The target is a trafficking protein particle complex subunit from Entamoeba.

Target sequence: MKNNQIAQSSFEYLLMQIVMNRQKESETIDDSKEKIKRIGYDVGNRLTERFTDFEKPINKIDESIKYLLTIQWCKPFFDNPTLKYIESNKTYTITVLQSDFVSTISSFQIEKYNPIEIKELYLSYLIGIIHGSLNSRGFKVDIHYPNIKNNFDHSFELIITLCE

Starting minibinder sequence: MDFDRIWERFEESIEKSKDEDDILADIMVLLIFLMHTEDKEEQRRLLRLMERLAERAKDDELREIIQGVIDALSDLFRERQ

Modelled complex:
């Protein structure tokens, strides 16, 4: 399982890098993040609409997020996740303290991007997947990650806000 | 979902994929499903789907990129017993 997980994240990252290398040199890292997030959105939408089997819709956002953290195709992105609802901000926060995916992806030598940028591109892809999956279930959400400056580690947080 | 149902859903999805963005999304979905199978025959069949998608790409550079990923995965799977 870990070897397949490492292989899958490595090739997904390389394919994302290849897509980004087809862009003109003048494009910014933020443009690359948006493009990769869109690819992730299309992937998450497909996985939920075409490949997820369940007999009735999940109509609550907390149940939908919990499902994503446990379903076989999304679970490997989250090593021992915690999910918290923060009432003051009305947000859901997914926290992973030690991500094998981040560790593996950060080890690749990609000429255009430094390791922090590599992590941010990966998180943008994952945000896209979660966003596309939740949108397929009818939830309009905003998803972001906190500033990663000066903290090159293998942890991450994703912050999900239901839009009304 | 068992593999036969996954295969049927991919066949339907491939028929709907018409542009380069669709092909990329389908390739990424296939990569995710390769995470979940250790059966060598299932791996081989998923790689064949990737080859079929690469052949549909009109952009020669994209086709070469996808083929490079297929070749690397094939090599990786051969290292497993």
């Amino acid at each position: 399982m870990k070897n397949n997980q490492i292989a899958q994240s490595s090739f997904e990252y390389l394919l994302m890098q290849i897509v980004m290398n087809r862009q003109k040199e003048s494009e910014t890292i933020d443009d690359s993040k948006e493009k990769i997030k869109r690819i992730g959105y299309d992937v998450g939408n497909r996985l939920t609409e075409r490949f997820t089997d369940f007999e009735k819709p999940i109509n609550k956002i907390d149940e939908s997020i919990k499902y994503l953290l446990t379903i076989q195709w999304c679970k490997p992105f989250f090593d021992n996740p915690t999910l918290k609802y923060i009432e003051s901000n009305k947000t859901y926060t997914i926290t992973v303290l030690q991500s094998d995916f981040v560790s593996t992806i950060s080890s690749f030598q990609i000429e255009k991007y430094n390791p922090i940028e590599i992590k941010e591109l990966y998180l943008s892809y994952l945000i896209g997947i979660i966003h596309g999956s939740l949108n397929s279930r009818g939830f309009k959400v905003d998803i972001h990650y906190p500033n990663i400056k000066n903290n090159f580690d293998h942890s991450f947080e994703l912050i999900i806000t239901l839009c009304e | 979902m068992d593999f036969d149902r996954i295969w049927e859903r991919f066949e339907e999805s491939i028929e709907k994929s018409k542009d380069e963005d669709d092909i990329l999304a389908d390739i990424m979905v296939l990569l995710i499903f390769l995470m979940h199978t250790e059966d060598k025959e299932e791996q081989r069949r998923l790689l064949r789907l990737m080859e079929r998608l690469a052949e549909r790409a009109k952009d020669d550079e994209l086709r070469e990129i996808i083929q490079g990923v297929i070749d690397a995965l094939s090599d990786l799977f051969r290292e497993r017993q």

Every structure and every effect on binding described here comes from computation, not from experiment.

Would Leu34Gln/Ile65Ala likely compromise the starting binder's hold on the target? Unlikely; the predicted hold stays about the same. In binder helix 4, Ile65 rests on target Ile18, whereas Ala65 meets target Tyr13 and Gln17 in a shifted pose. Binder position 34 goes from no stable contact to grazing target Ala7. The starting design remains the current lead.

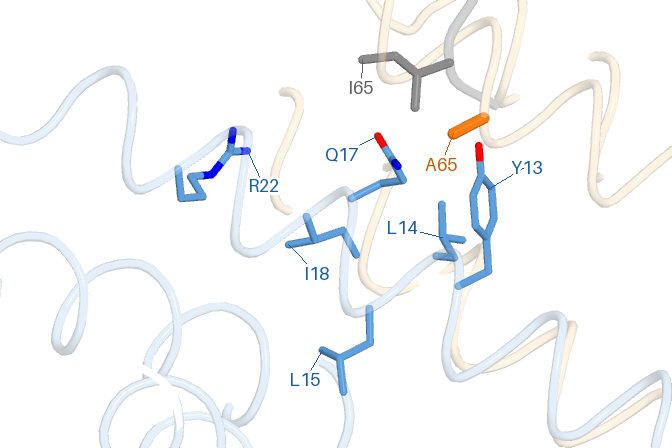
Binder Ile65Ala, with the old side chain gray, the new one orange, and target residues including Tyr13, Gln17 and Ile18 blue. These views use one predicted model apiece and draw its polar contacts as dashes; a bond that most other predictions lack is treated as absent in the text.

Would Ile32Val/Asp59Lys/Ile65Leu bind any differently from the current lead? No, essentially no differently, by prediction. In binder helix 2, Val32 keeps target Trp73 and trades Phe77 for Phe11, Leu47 and Phe51, so a smaller hydrophobic residue apparently serves. Binder Lys59 loses the salt bridge to target Arg22, and Leu65 exchanges target Ile18 for Tyr13, Leu14 and Gln17. The mutations are not kept.

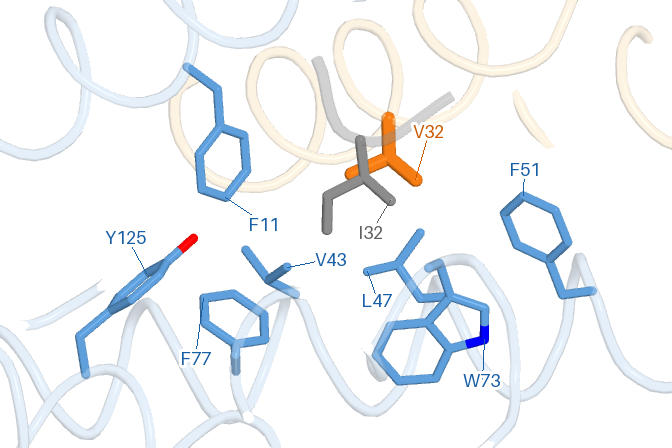
Binder Ile32Val among target Phe11, Leu47, Phe51, Trp73 and Phe77.

How should Met1Gln/Phe33Met/Ser74Arg rank against the current lead? Far below it in predicted binding. Binder Met1 and Phe33 both lie against target Phe51, with Phe33 also reaching Leu47, and neither replacement holds a contact. Binder position 74 stays off the interface. Uncovering this hydrophobic patch is a plausible cause.

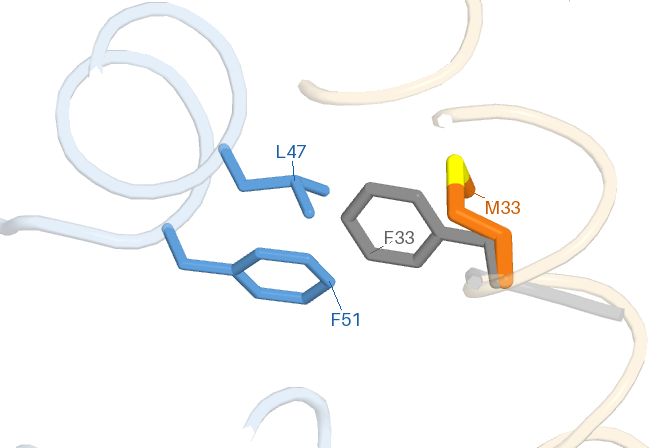
Binder Phe33Met beside target Leu47 and Phe51.

Is Arg5His/Leu24Tyr/Val29Lys likely to weaken the binder's hold? Yes, severely, according to the prediction. In the current lead, binder Arg5 pairs with target Asp53, Leu24 touches target Leu15 and Val19, and Val29 nestles among target Val43, Arg46, Leu47 and Phe51. The mutant cannot be placed reliably, so its contacts are unknown, but lysine probably suits that largely hydrophobic, arginine-flanked site poorly.

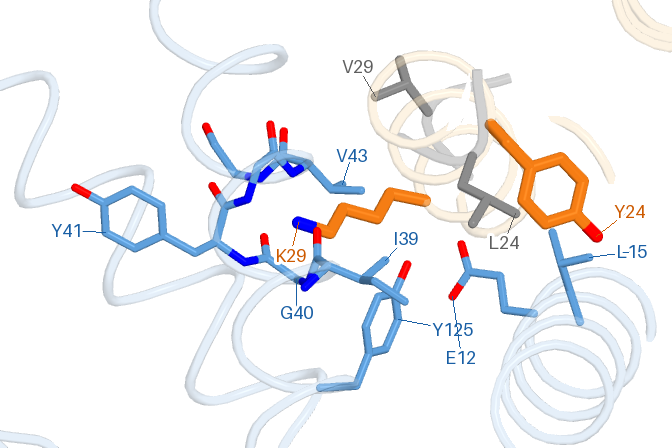
Binder Val29Lys and Leu24Tyr laid onto the earlier design's pose, near target Leu15, Ile39, Val43 and Tyr125.

Would Phe10Ser/Gly68Lys change how the binder binds? Yes, it is predicted to bind more strongly, and this mutant becomes the current lead. In binder helix 1, position 10 gives up target Phe51 for a hydrogen bond to Arg50. In helix 4, Lys68 lies against target Tyr13, where glycine has no lasting contact. Either mutation could supply the gain.

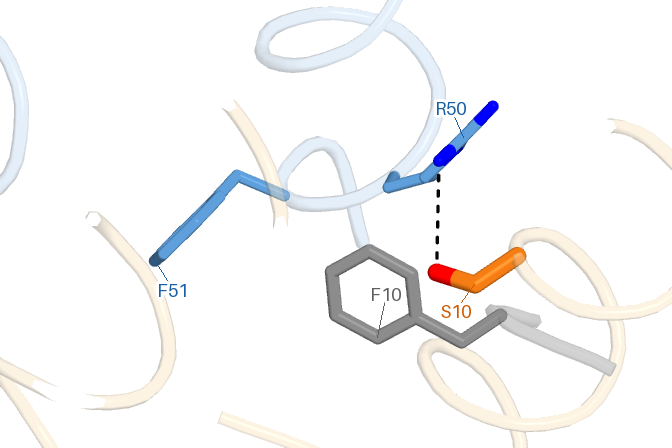
Binder Phe10Ser beside target Arg50 and Phe51.

Where should Arg9Glu/Asp21Ala/Val29Asp rank against the current lead? Far below it in modelled binding. Binder Arg9 and Asp21 form salt bridges with target Glu49 and Arg22, respectively, and both disappear. Binder Asp29 pairs with target Arg50 but leaves Val43 and Arg46. The lost bridges and a charge against target Leu47 may outweigh the new pairing.

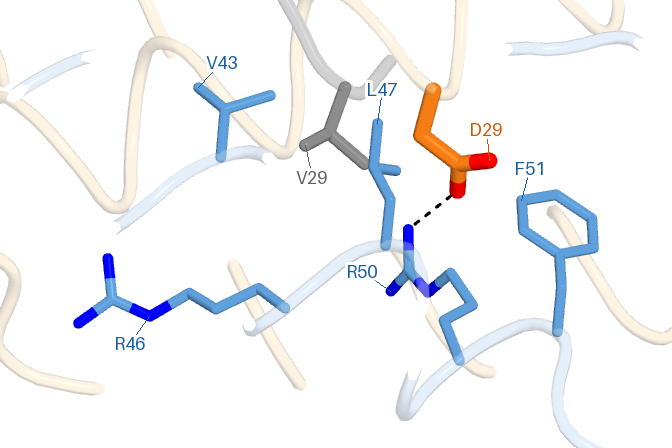
Binder Val29Asp among target Val43, Arg46, Leu47, Arg50 and Phe51.

Would Ser10Asp/Val29Trp/Leu62Tyr likely loosen the hold? Yes, the computed loss is large. Yet binder Asp10 gains salt bridges to target Arg46 and Arg50, Tyr62 adds a hydrogen bond to target Asn21, and Trp29 retains valine's partners. These contacts do not explain the drop. Tryptophan's bulk may disturb its surroundings, since binder Met1 and Ser13 lose target Phe51 and Arg50, respectively.

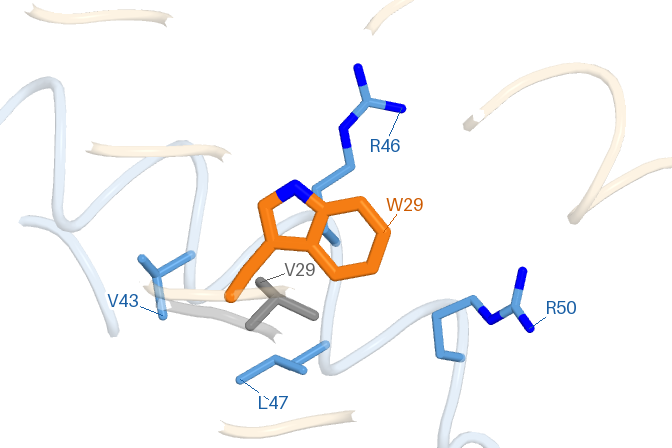
Binder Val29Trp with target Val43, Arg46, Leu47 and Arg50.

Would Asp26Tyr/Leu31Thr bind differently from the current lead? Yes, far more weakly by prediction, with no dependable placement on the target. Binder Asp26 bridges to target Arg46 and Arg50, while binder Leu31 sits against target Ser10, Phe11 and Leu14. Removing both the charge and the hydrophobic bulk presumably undermines helix 2's grip, though their shares cannot be separated.

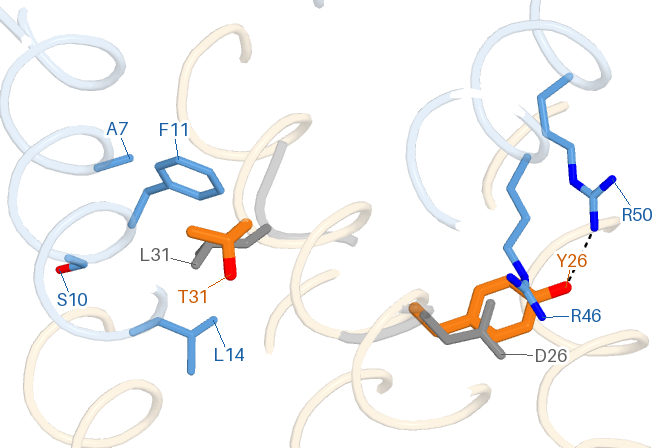
Binder Leu31Thr and Asp26Tyr with target Ser10, Phe11, Leu14, Arg46 and Arg50.

How should Asp22Tyr/Val69Tyr/Phe77Leu compare with the current lead? Its expected binding ranks far lower. Binder Tyr22 still touches target Arg46 but cannot form aspartate's salt bridge. Binder position 69 moves from target Tyr13 to Ser10 and Leu14, which lose binder Leu31 and Ile27, respectively, suggesting crowding. Binder position 77 has no stable partner either way.

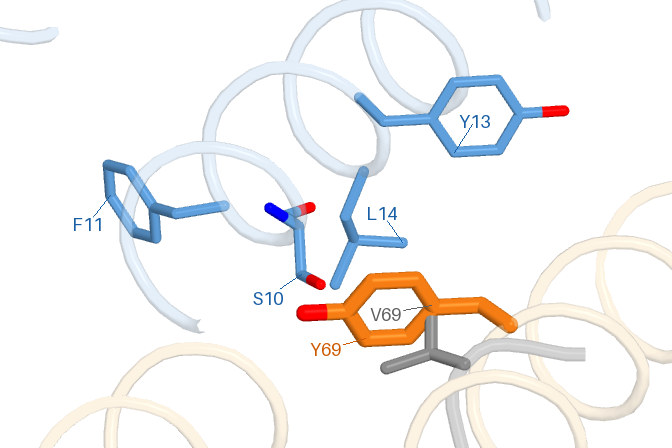
Binder Val69Tyr near target Ser10, Phe11, Tyr13 and Leu14.

Is Asp21Pro/Leu24Met/Leu76Phe likely to compromise the hold? Yes, the predicted hold is much weaker. Binder Pro21 forfeits the salt bridge to target Arg22, while Met24 keeps leucine's contact with target Ile18. Binder Phe76 reaches beyond target Ile6 to Lys2 and Asn3, but helix 4 loses contacts with target Ala7, Tyr13 and Lys24. The larger ring may push that helix out of place.

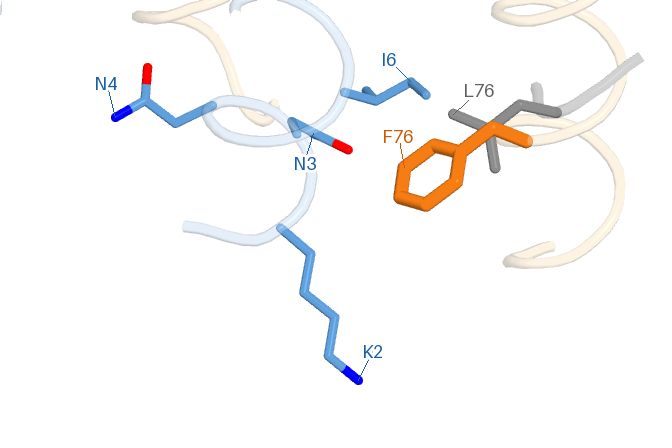
Binder Leu76Phe beside target Lys2, Asn3, Asn4 and Ile6.

Would Arg9Glu/Ser10Asn/His36Thr alter binding? Yes, it is modelled as weaker. Binder positions 9 and 10 both settle on target Phe51, surrendering a salt bridge to Glu49 and a hydrogen bond to Arg50. Binder Thr36 still touches target Gln72 but lacks histidine's hydrogen bond to that residue's backbone and its contact with target Trp73. Any of these losses could matter.

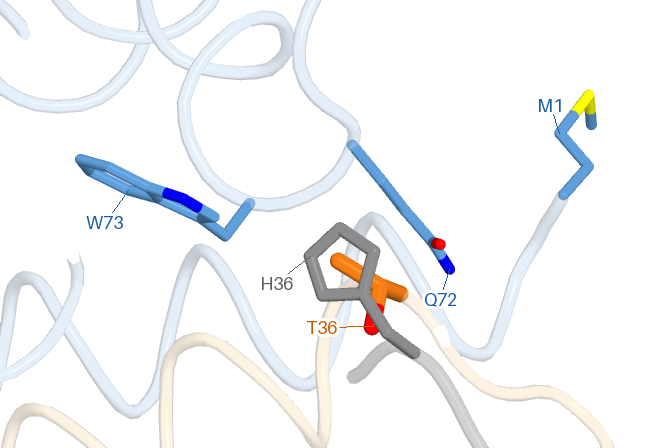
Binder His36Thr with target Met1, Gln72 and Trp73.

How should Arg5Val/Asp21Gln/Ile27Met rank against the current lead? About level in predicted binding, so it is not carried forward. Binder Val5 loses arginine's links to target Glu49 and Asp53. Binder Gln21 replaces the salt bridge to target Arg22 with hydrogen bonds to Asp42 and the Arg38 backbone, perhaps compensating. Binder position 27 stays on target Leu14.

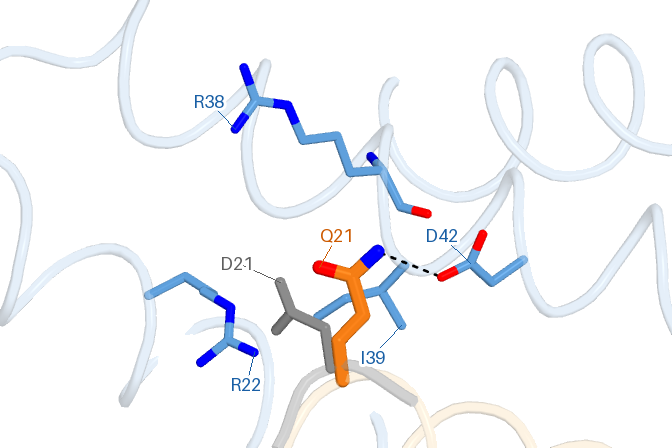
Binder Asp21Gln among target Arg22, Arg38, Ile39 and Asp42.

Would Met28Gln/Val29Thr/Ile65Ala likely compromise the hold? Unlikely; it is predicted to tighten, making this mutant the current lead. Binder Gln28 keeps methionine's contacts with target Phe11 and Ile18 and now hydrogen-bonds to Tyr125. Binder Thr29, shaped like valine, stays on target Arg46 and Leu47, while Ala65 adds target Tyr13 to Gln17. The hydrogen bond may help, but its effect is not isolated.

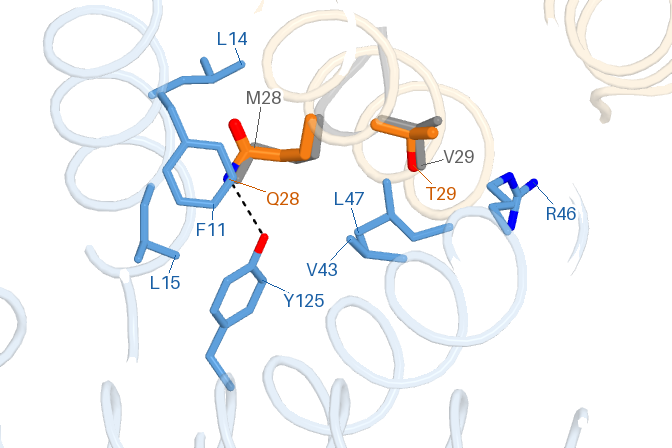
Binder Met28Gln and Val29Thr with target Phe11, Arg46, Leu47 and Tyr125.

Would Arg5Lys/Ile6Phe/Gln28Ala bind any differently from the current lead? Yes, the computed binding is weaker. Binder Ala28 only brushes the site glutamine fills and cannot keep its hydrogen bond to target Tyr125. Binder Lys5 loses arginine's hydrogen bonds to the target backbone at Glu49 and Thr52, while position 6 stays on target Arg50. An underfilled site probably contributes.

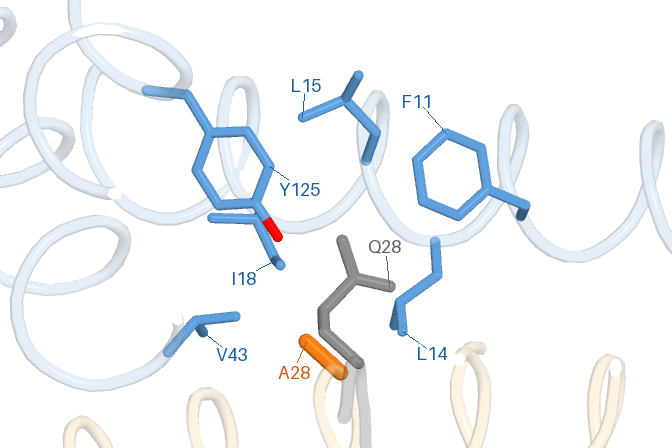
Binder Gln28Ala among target Phe11, Leu14, Ile18, Val43 and Tyr125.

Where should Thr37Met/Lys40Leu/Leu76Ser rank against the current lead? Above it in predicted binding, so all three mutations are kept. Binder Leu76 presses on target Asn3 and Ile6, which Ser76 merely skims. Binder Met37 drops a faint contact with target Asn3, and position 40 remains off the interface. These changes offer no clear explanation, though elsewhere binder Leu24, Gln28 and Gln43 gain target Ile39, Leu14 and Asn3, respectively.

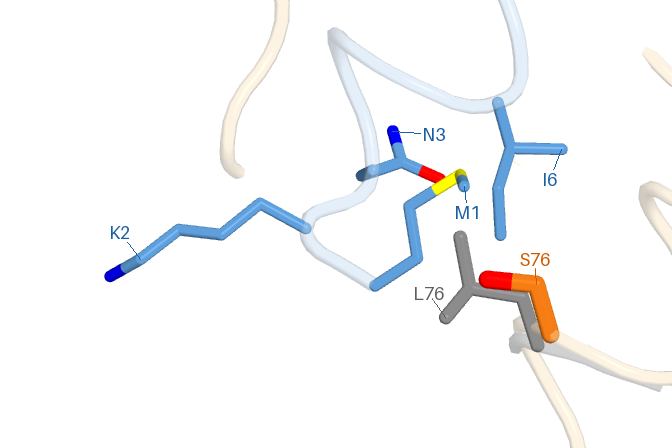
Binder Leu76Ser near target Met1, Lys2, Asn3 and Ile6.

Is Arg5Lys/His36Pro/Arg80Glu likely to weaken the hold? Yes, a large loss is predicted. Binder Lys5 lacks arginine's hydrogen bonds to the target backbone at Glu49, Arg50 and Thr52, and Glu80 loses contact with target Asn3. Binder Pro36 touches target Gln72 without histidine's hydrogen bond and may also distort the end of helix 2.

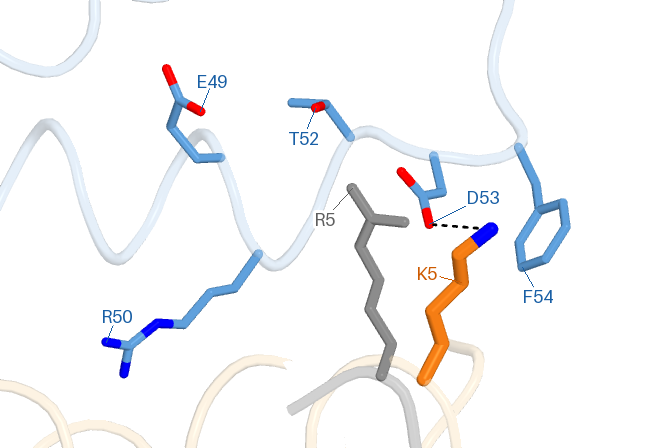
Binder Arg5Lys beside target Glu49, Arg50, Thr52 and Asp53.

The best design overall carries Phe10Ser/Met28Gln/Val29Thr/Thr37Met/Lys40Leu/Ile65Ala/Gly68Lys/Leu76Ser. Its interface is modelled with confidence, and it is predicted to bind far better than the start.

Final sequence: MDFDRIWERSEESIEKSKDEDDILADIQTLLIFLMHMEDLEEQRRLLRLMERLAERAKDDELREAIQKVIDALSDSFRERQ

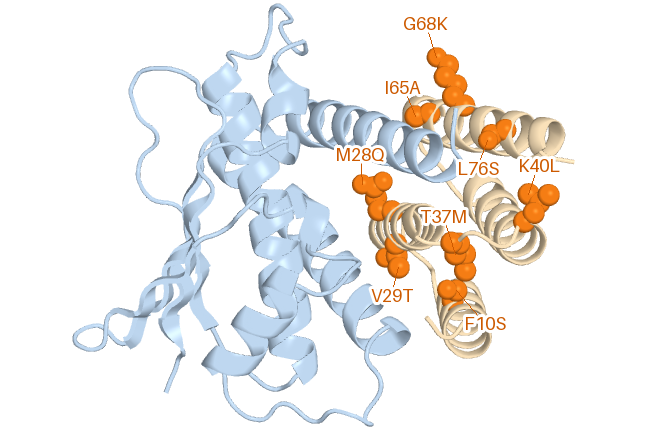
The final complex, with the target pale blue, the binder pale orange and side chains that differ from the start as orange spheres.

The predictions favor a binder whose helix 2 carries the interface. Hydrophobic residues at binder positions 31, 32 and 33 cover target Phe11, Leu47, Phe51 and Trp73, while aspartates at binder 22 and 26 meet the positive patch of target Arg46 and Arg50. Binder position 28 appears to need a long side chain, with glutamine offering a hydrogen bond to target Tyr125. Binder position 29 suits compact valine or threonine; every mutant with lysine, aspartate or tryptophan there fares far worse.

At the edges, the favored binder has Ser10 bonding to target Arg50, His36 bonding to target Gln72, Ala65 and Lys68 against target Tyr13, and a small residue at 76. The predictions argue against glutamate at binder position 9, threonine or proline at 36, and aromatic bulk at 69 or 76. Because every mutant combines mutations, each of these preferences remains an inference.